Tuning a minibinder against a bacterial BrnT family toxin

Target, a BrnT family toxin: MDFEWDEAKNEANRLKHGIDFADAVAIFQGPVVTWHDMRMSYGELREISIGAMANAVIVTLVHTDRSGRRRIISARRASRRERIVYETAL

Starting design, an 82-residue minibinder: HKLTPKERREKARKKAIAVTKAMFPLLEEYAKENGEKFSLDIPFYPYIRVTNPDTGKILIIEVHNNGKTLTLKIRVEEIPLQ

The two are predicted to dock like this:
């Protein structure tokens, strides 16, 4: 699986959430729960994934498909309800 | 001790129900956070995928809501080799 992102958005995400996209994509190497982001009205379809980074922090990652590559849009620590979904899926 | 095919299906079904139940309060929370009116009349969404590389399996949950009943269609697929 190939990943891509805008480095300016990665920098902003790192400053805002303390998470680098390069670290966040590690969640796809372990158990992951994924569904469609229904906050979009049309155009580019986004997905939301919940998983664990290598350091065991549970993250929520928003991403989309760009010509067979997964484009990372944002990454943050999972909320309580998001963690419950992830833990229930284990 | 090895699970029978029936026991595996029931285990998958129980997990799918639990994940789906946990998902709905989360979706309601998202709608509130965005300050939008959100209709949960989504008979074919979300497709929830639980991917587990340790088992090589993907649990796929289709949530169907016809306005009177909620039906889950559940299948297990193999993670593609790559």
């Amino acid at each position: 699986m190939d990943f891509e992102w805008d480095e300016a958005k990665n920098e902003a995400n790192r400053l805002k959430h303390g998470i680098d996209f390069a670290d966040a994509v590690a969640i796809f190497q372990g158990p992951v729960v994924t569904w469609h982001d229904m906050r979009m009205s049309y155009g580019e379809l986004r997905e939301i994934s919940i998983g664990a980074m290598a350091n065991a922090v549970i993250v929520t990652l928003v991403h989309t498909d760009r010509s067979g590559r997964r484009r990372i849009i944002s990454a943050r620590r999972a909320s309580r309800r998001e963690r419950i979904v992830y833990e229930t899926a284990l | 001790h090895k699970l029978t095919p029936k026991e595996r299906r029931e285990k998958a079904r129980k997990k799918a129900i639990a994940v789906t139940k946990a998902m709905f309060p989360l979706l309601e929370e998202y709608a509130k956070e965005n300050g939008e009116k959100f209709s949960l009349d989504i008979p074919f969404y979300p497709y929830i995928r639980v991917t587990n590389p340790d088992t090589g399996k993907i649990l796929i949950i289709e949530v169907h809501n016809n306005g009177k009943t909620l039906t889950l269609k559940i299948r297990v697929e193999e993670i593609p080799l790559q």

The site combines a target strand, V32 to D37, its flanking loops, and a helical stretch from R81 to A89. The binder's first strand pairs with the target strand, while its first helix lies across the target's W35 and that helical stretch. All structures and binding outcomes here come from computation, not measurement. Each trial is compared with the parent, the best design up to that point.

Trial 1. What does A22K, in the binder's first helix, do?

Prediction: Affinity is essentially unchanged. Alanine touches the target's V85, and lysine also reaches I84 and T88, but the wider contact brings no evident benefit. The parent stays.

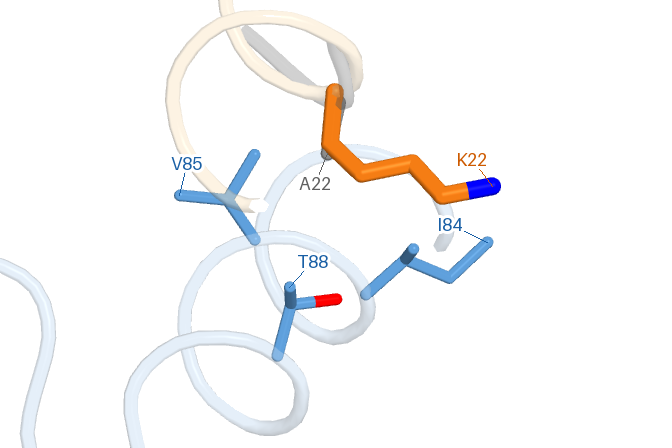
A22K beside the target's I84, V85 and T88, with the old side chain gray, the new one orange and target residues blue. In every panel, a dashed line is a polar contact in that particular model; the description keeps to bonds found in a majority of the models.

Trial 2. How do P25E and Y30R, in the same helix, fare together?

Prediction: The pair is expected to enhance affinity. Proline rests against the target's R81, whereas glutamate forms a salt bridge with it. Tyrosine contacts the target's W35 and I48 and hydrogen-bonds to E82; arginine trades these for a salt bridge to E82, despite lying near the positive R76. Complementary charge plausibly helps, though this trial cannot divide the credit. Both mutations enter the parent.

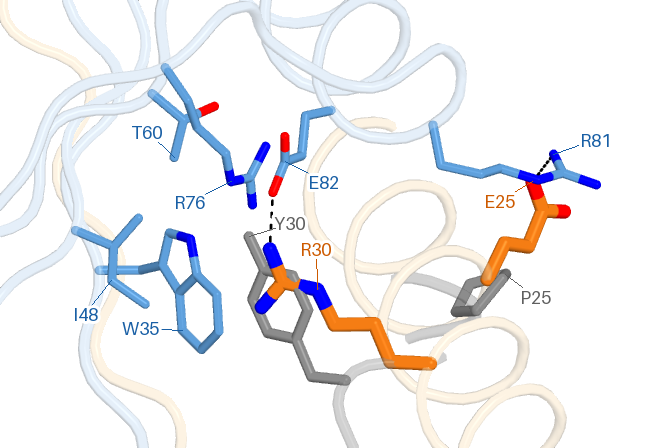
P25E and Y30R with the target's W35, I48, R76, R81 and E82.

Trial 3. What follows from L26I and R30H, also in that helix?

Prediction: The design falls far behind in the prediction. Isoleucine keeps leucine's contacts with the target's R81, E82 and V85. Histidine, mostly uncharged, gives up the E82 salt bridge and touches the target's R39. Lost charge may contribute, as may isoleucine's poorer fit to a helix. Neither is kept.

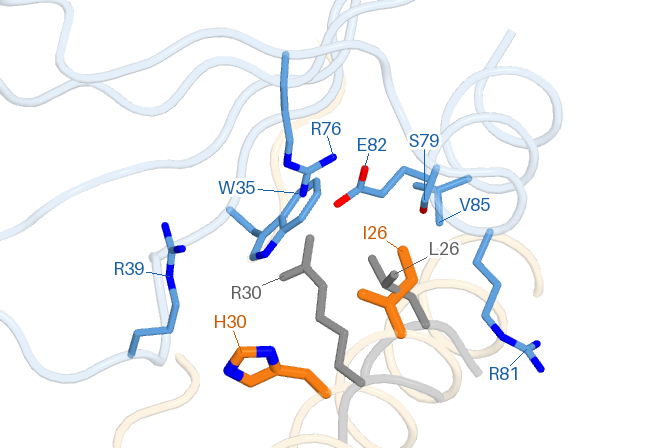
L26I and R30H with the target's R39, R76, R81, E82 and V85.

Trial 4. What about A22M in the helix with V50T in the first strand?

Prediction: A large drop in affinity is expected. Methionine adds the target's T88 to alanine's V85 contact. Threonine retains valine's contact with the target's A89 and adds V33, while the binder's K15 loses its hydrogen bond to the A89 backbone. A hydroxyl may sit poorly among these nonpolar neighbors, but methionine could share the blame. Both are dropped.

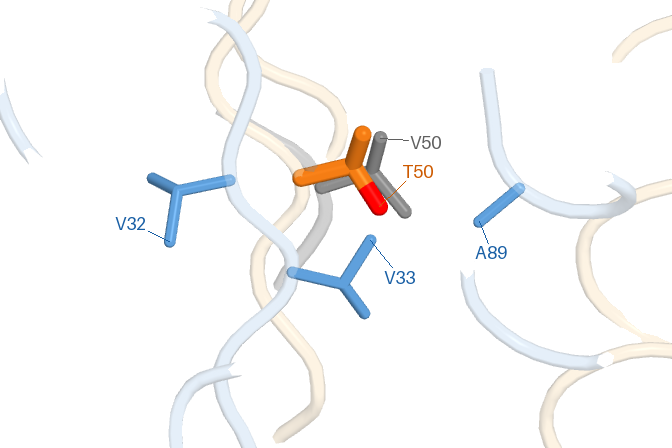
V50T with the target's V32, V33 and A89.

Trial 5. How does the binder take K15F in the helix and P53Y in the loop after the first strand?

Prediction: It comes out far behind, with no reliable bound arrangement. In the parent, lysine hydrogen-bonds to the backbone of the target's A89 and L90, and proline sits against its G30 and P31. Phenylalanine's side chain cannot make those bonds, and tyrosine is much bulkier than proline, but the new contacts are too uncertain to interpret. The parent stands.

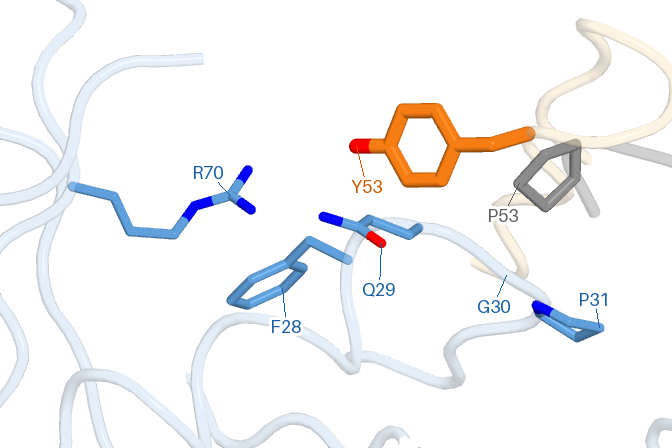
P53Y with the target's F28, Q29, G30 and P31.

Trial 6. What happens with F44L, in the loop before the first strand, and Y47N, within that strand?

Prediction: The design ends up about level. Phenylalanine contacts the target's D37 and R39, and leucine contacts M38 instead. Tyrosine lies against the target's H36 and pairs with its backbone, whereas asparagine only grazes the strand. The contacts do not explain why this costs so little. Neither is adopted.

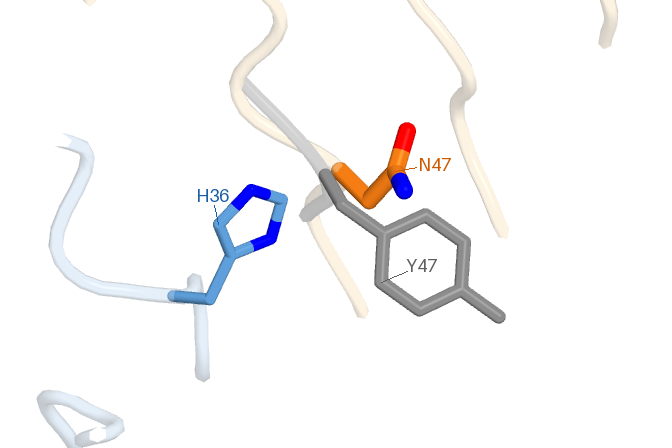
Y47N beside the target's H36.

Trial 7. Does A18L, in the first helix, change anything?

Prediction: Affinity stays much the same. Both side chains merely brush the target's T88, so the extra bulk seems to find nothing to fill. The parent keeps alanine.

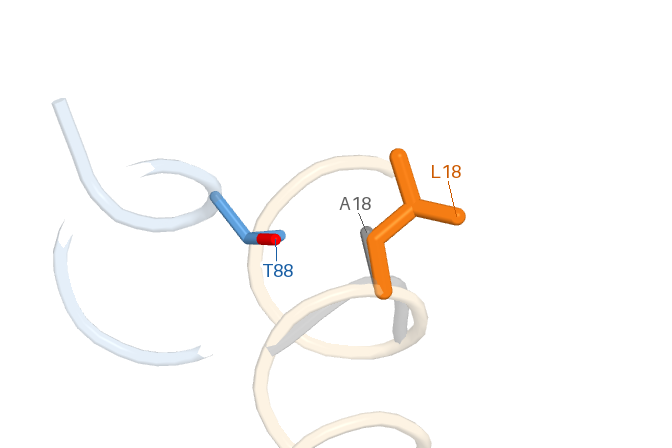
A18L beside the target's T88.

Trial 8. Where do A22V in the helix and P53N in the loop leave the design?

Prediction: It is predicted to bind more weakly. Valine extends alanine's V85 contact to the target's I84 and T88. Asparagine exchanges proline's P31 contact for Q29, still touches the target's G30, and hydrogen-bonds to the F28 and G30 backbone. These gains may be outweighed by losing proline's rigidity or by placing a branched residue in a helix. Both are discarded.

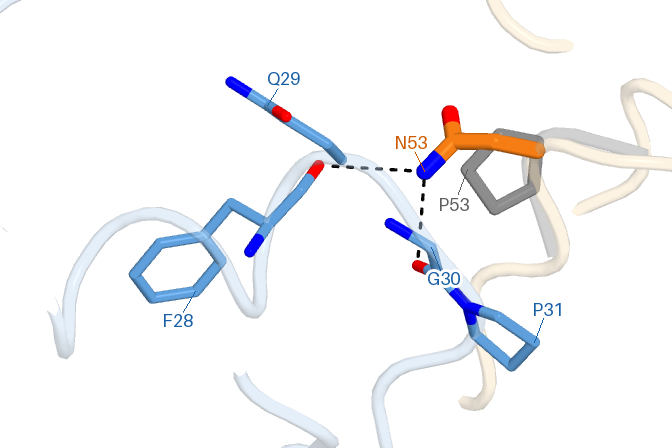
P53N with the target's F28, Q29, G30 and P31.

Trial 9. What is the effect of A18G in the helix?

Prediction: No real change in affinity is expected. Glycine, like alanine, scarcely meets the target's T88, suggesting that this position lies at the margin of the interface. The parent is retained.

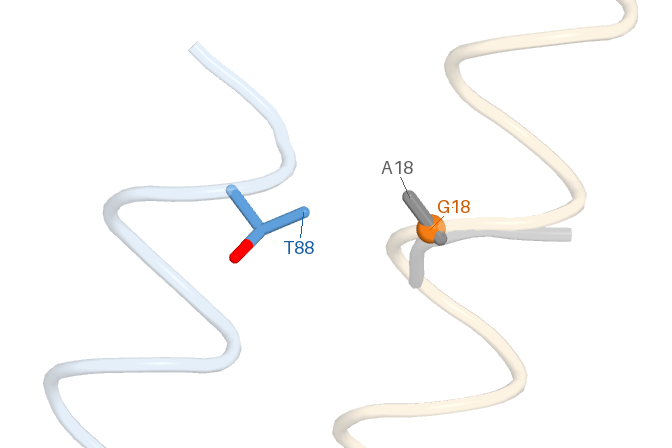
A18G beside the target's T88.

Trial 10. How do the helix mutations A18S and L26H compare with the parent?

Prediction: They finish roughly even with it. Serine is as peripheral to the target's T88 as alanine. Histidine keeps leucine's contacts with the target's R81 and E82 but loses V85. The binder's R30 also loses its E82 salt bridge, so that bond is apparently dispensable in this setting. Neither mutation is carried forward.

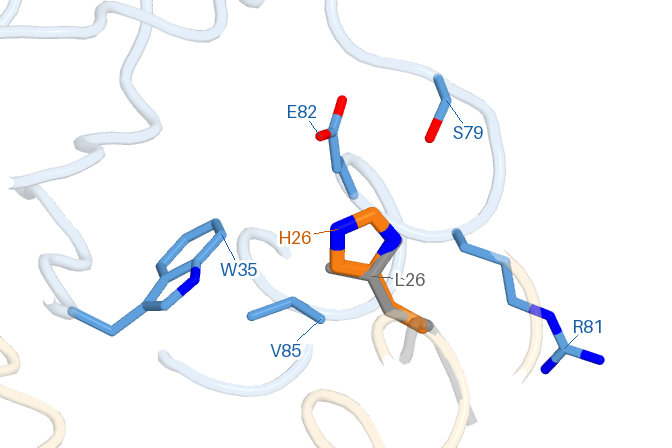
L26H with the target's R81, E82 and V85.

Trial 11. What does H64F, in the binder's second strand, do?

Prediction: The design is predicted to bind more tightly. Histidine has no consistent target contact, whereas phenylalanine settles against the target's M38. A nonpolar ring suits methionine's flexible, greasy side chain, and covering it probably accounts for the gain. H64F joins the parent.

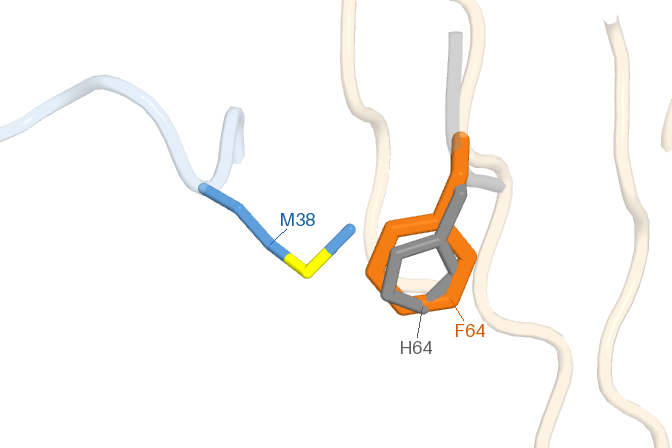
H64F beside the target's M38.

Trial 12. What comes of P43Y, in the loop before the first strand?

Prediction: It is expected to reduce affinity. Proline's backbone hydrogen-bonds to the target's R39, while tyrosine finds no lasting contact. The binder's I48 also leaves the target's W35. Proline may hold the loop in a shape that fits, and it stays.

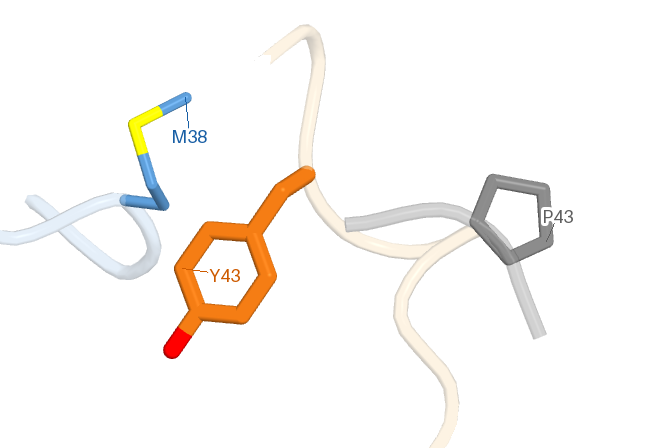
P43Y near the target's M38, with the old binder laid onto the new pose.

Trial 13. What if R30Y restores the helix's original tyrosine?

Prediction: The reversal comes out behind in the prediction. Tyrosine touches the target's W35 and hydrogen-bonds to E82 in place of arginine's salt bridge, and the binder's I48 loses W35. This single mutation shows that arginine is favored over tyrosine here, although trial 10 cautions against crediting the salt bridge alone. Arginine remains.

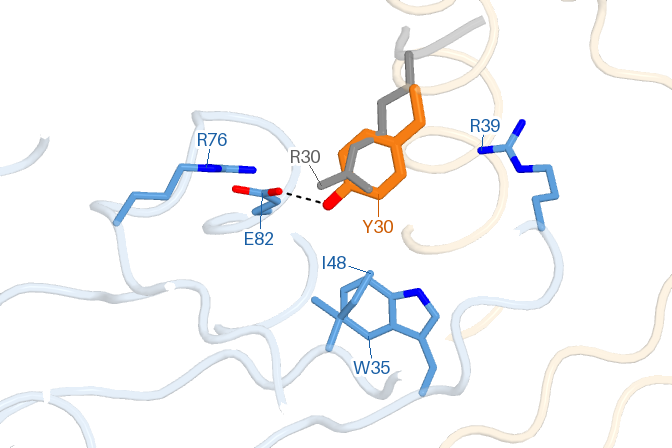
R30Y with the target's W35, R76 and E82.

Trial 14. How do A22W in the helix and R49L in the first strand fare?

Prediction: Binding is predicted to be much weaker. Tryptophan touches the target's I84 and T88 rather than V85, and the binder's L26 loses the target's R81 and V85. Leucine 49 preserves backbone pairing with the target's T34 and removes a positive charge near R70, but forfeits arginine's packing on T34 and salt bridge to the target's E47. A displaced helix, the lost charge pair or both could be responsible. Neither is kept.

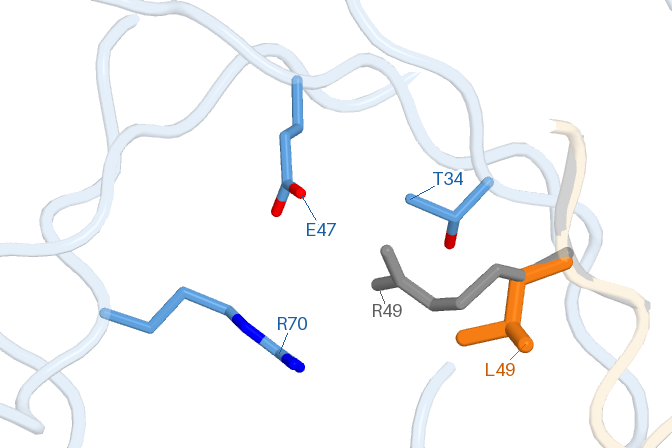
R49L with the target's T34, E47 and R70.

Trial 15. What does Y47F do in the binder's first strand?

Prediction: Lower affinity is expected. Phenylalanine still touches the target's H36 but lacks tyrosine's backbone pairing there and its contact with M38. The binder's Y45 loses M38 too. Why removing a hydroxyl does this is unclear, especially as asparagine was tolerated alongside F44L in an earlier parent. Tyrosine stays.

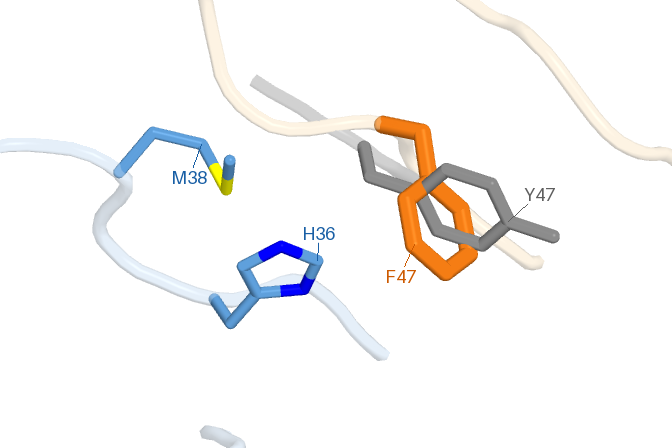
Y47F with the target's H36 and M38.

Trial 16. What about L27F, in the first helix?

Prediction: It neither gains nor loses appreciably. Leucine and phenylalanine both lie against the target's W35, which seems to accept either nonpolar shape. The parent is unchanged.

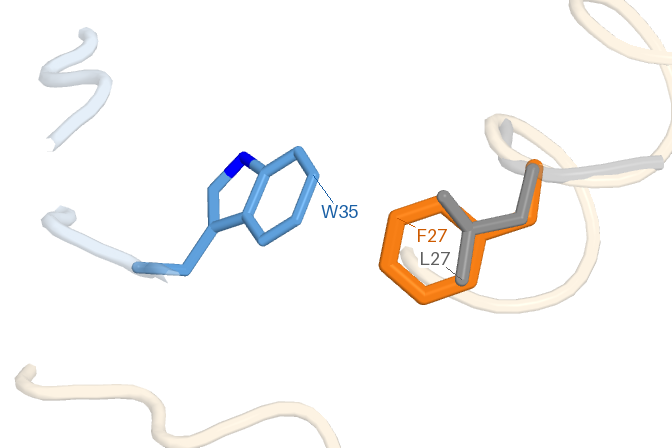
L27F beside the target's W35.

Trial 17. And M23F, one helical turn away?

Prediction: Affinity holds about steady. Phenylalanine takes over methionine's contact with the target's W35, with no apparent advantage from a ring. Methionine is retained.

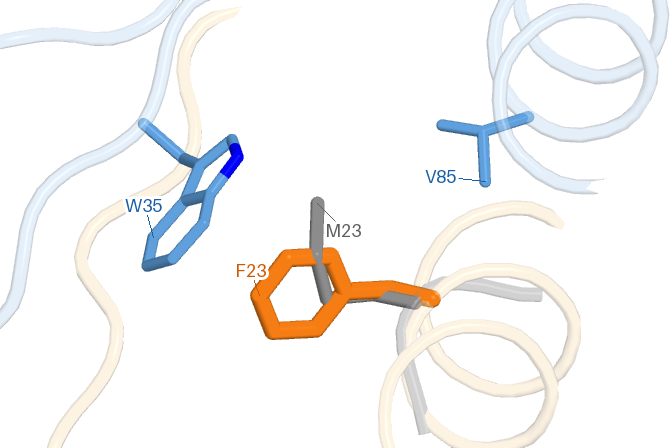
M23F with the target's W35 and V85.

Trial 18. What follows from E25D in the helix and F44M in the loop?

Prediction: The pair is expected to reduce affinity. Aspartate keeps the negative charge but is shorter, and hardly reaches the target's R81, so the salt bridge disappears. Position 44 makes only glancing contact before and after. The binder's Y47 also loses backbone pairing with the target's H36, so reach may be only part of the cause. Both are dropped.

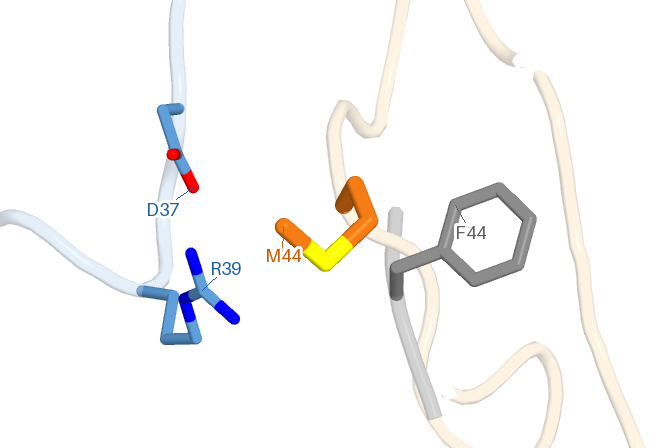
F44M with the target's D37 and R39.

Trial 19. How do V19T and E25Q, both in the first helix, perform?

Prediction: They come out behind in the prediction. Threonine keeps valine's contact with the target's A89 but loses T88. Glutamine reaches the target's R81, but offers a neutral hydrogen bond in place of a salt bridge. Either change could weaken the helix's hold, and neither is adopted.

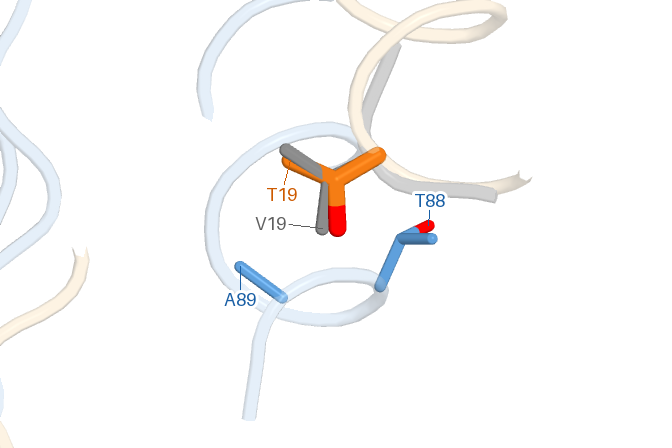
V19T with the target's T88 and A89.

The best design overall carries P25E, Y30R and H64F. It comes out ahead of the start in the prediction, with a confidently modelled interface.

Final design: HKLTPKERREKARKKAIAVTKAMFELLEERAKENGEKFSLDIPFYPYIRVTNPDTGKILIIEVFNNGKTLTLKIRVEEIPLQ

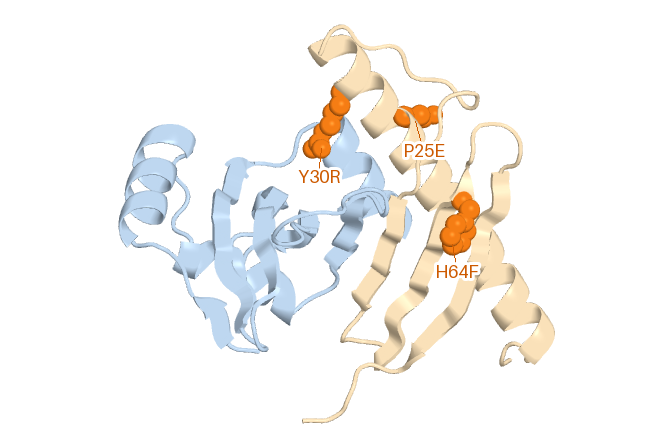
The final complex, with the target pale blue, the binder pale orange and side chains that differ from the start as orange spheres.

What does this target want from a binder? The predictions favor backbone pairing from binder positions 45, 47, 49 and 51 to the target's M38, H36, T34 and V32, with a helix packed alongside. They favor phenylalanine at binder position 64 against the target's M38 and arginine at 30 near its E82. Glutamate at 25 appears to offer the reach and charge for the target's R81, though it is never changed alone. Nonpolar residues at binder positions 23 and 27 cover the target's W35, with some freedom of shape.

The predictions also favor keeping the binder's P43 and Y47 and, on evidence from paired mutations only, K15, V19, R49, V50 and P53. Binder position 18 is permissive, and enlarging 22 brings no predicted gain. The changes to avoid are those that disturb the loop at binder position 43, or give up charge pairs and nonpolar packing for bulk or polarity that the target has no evident use for.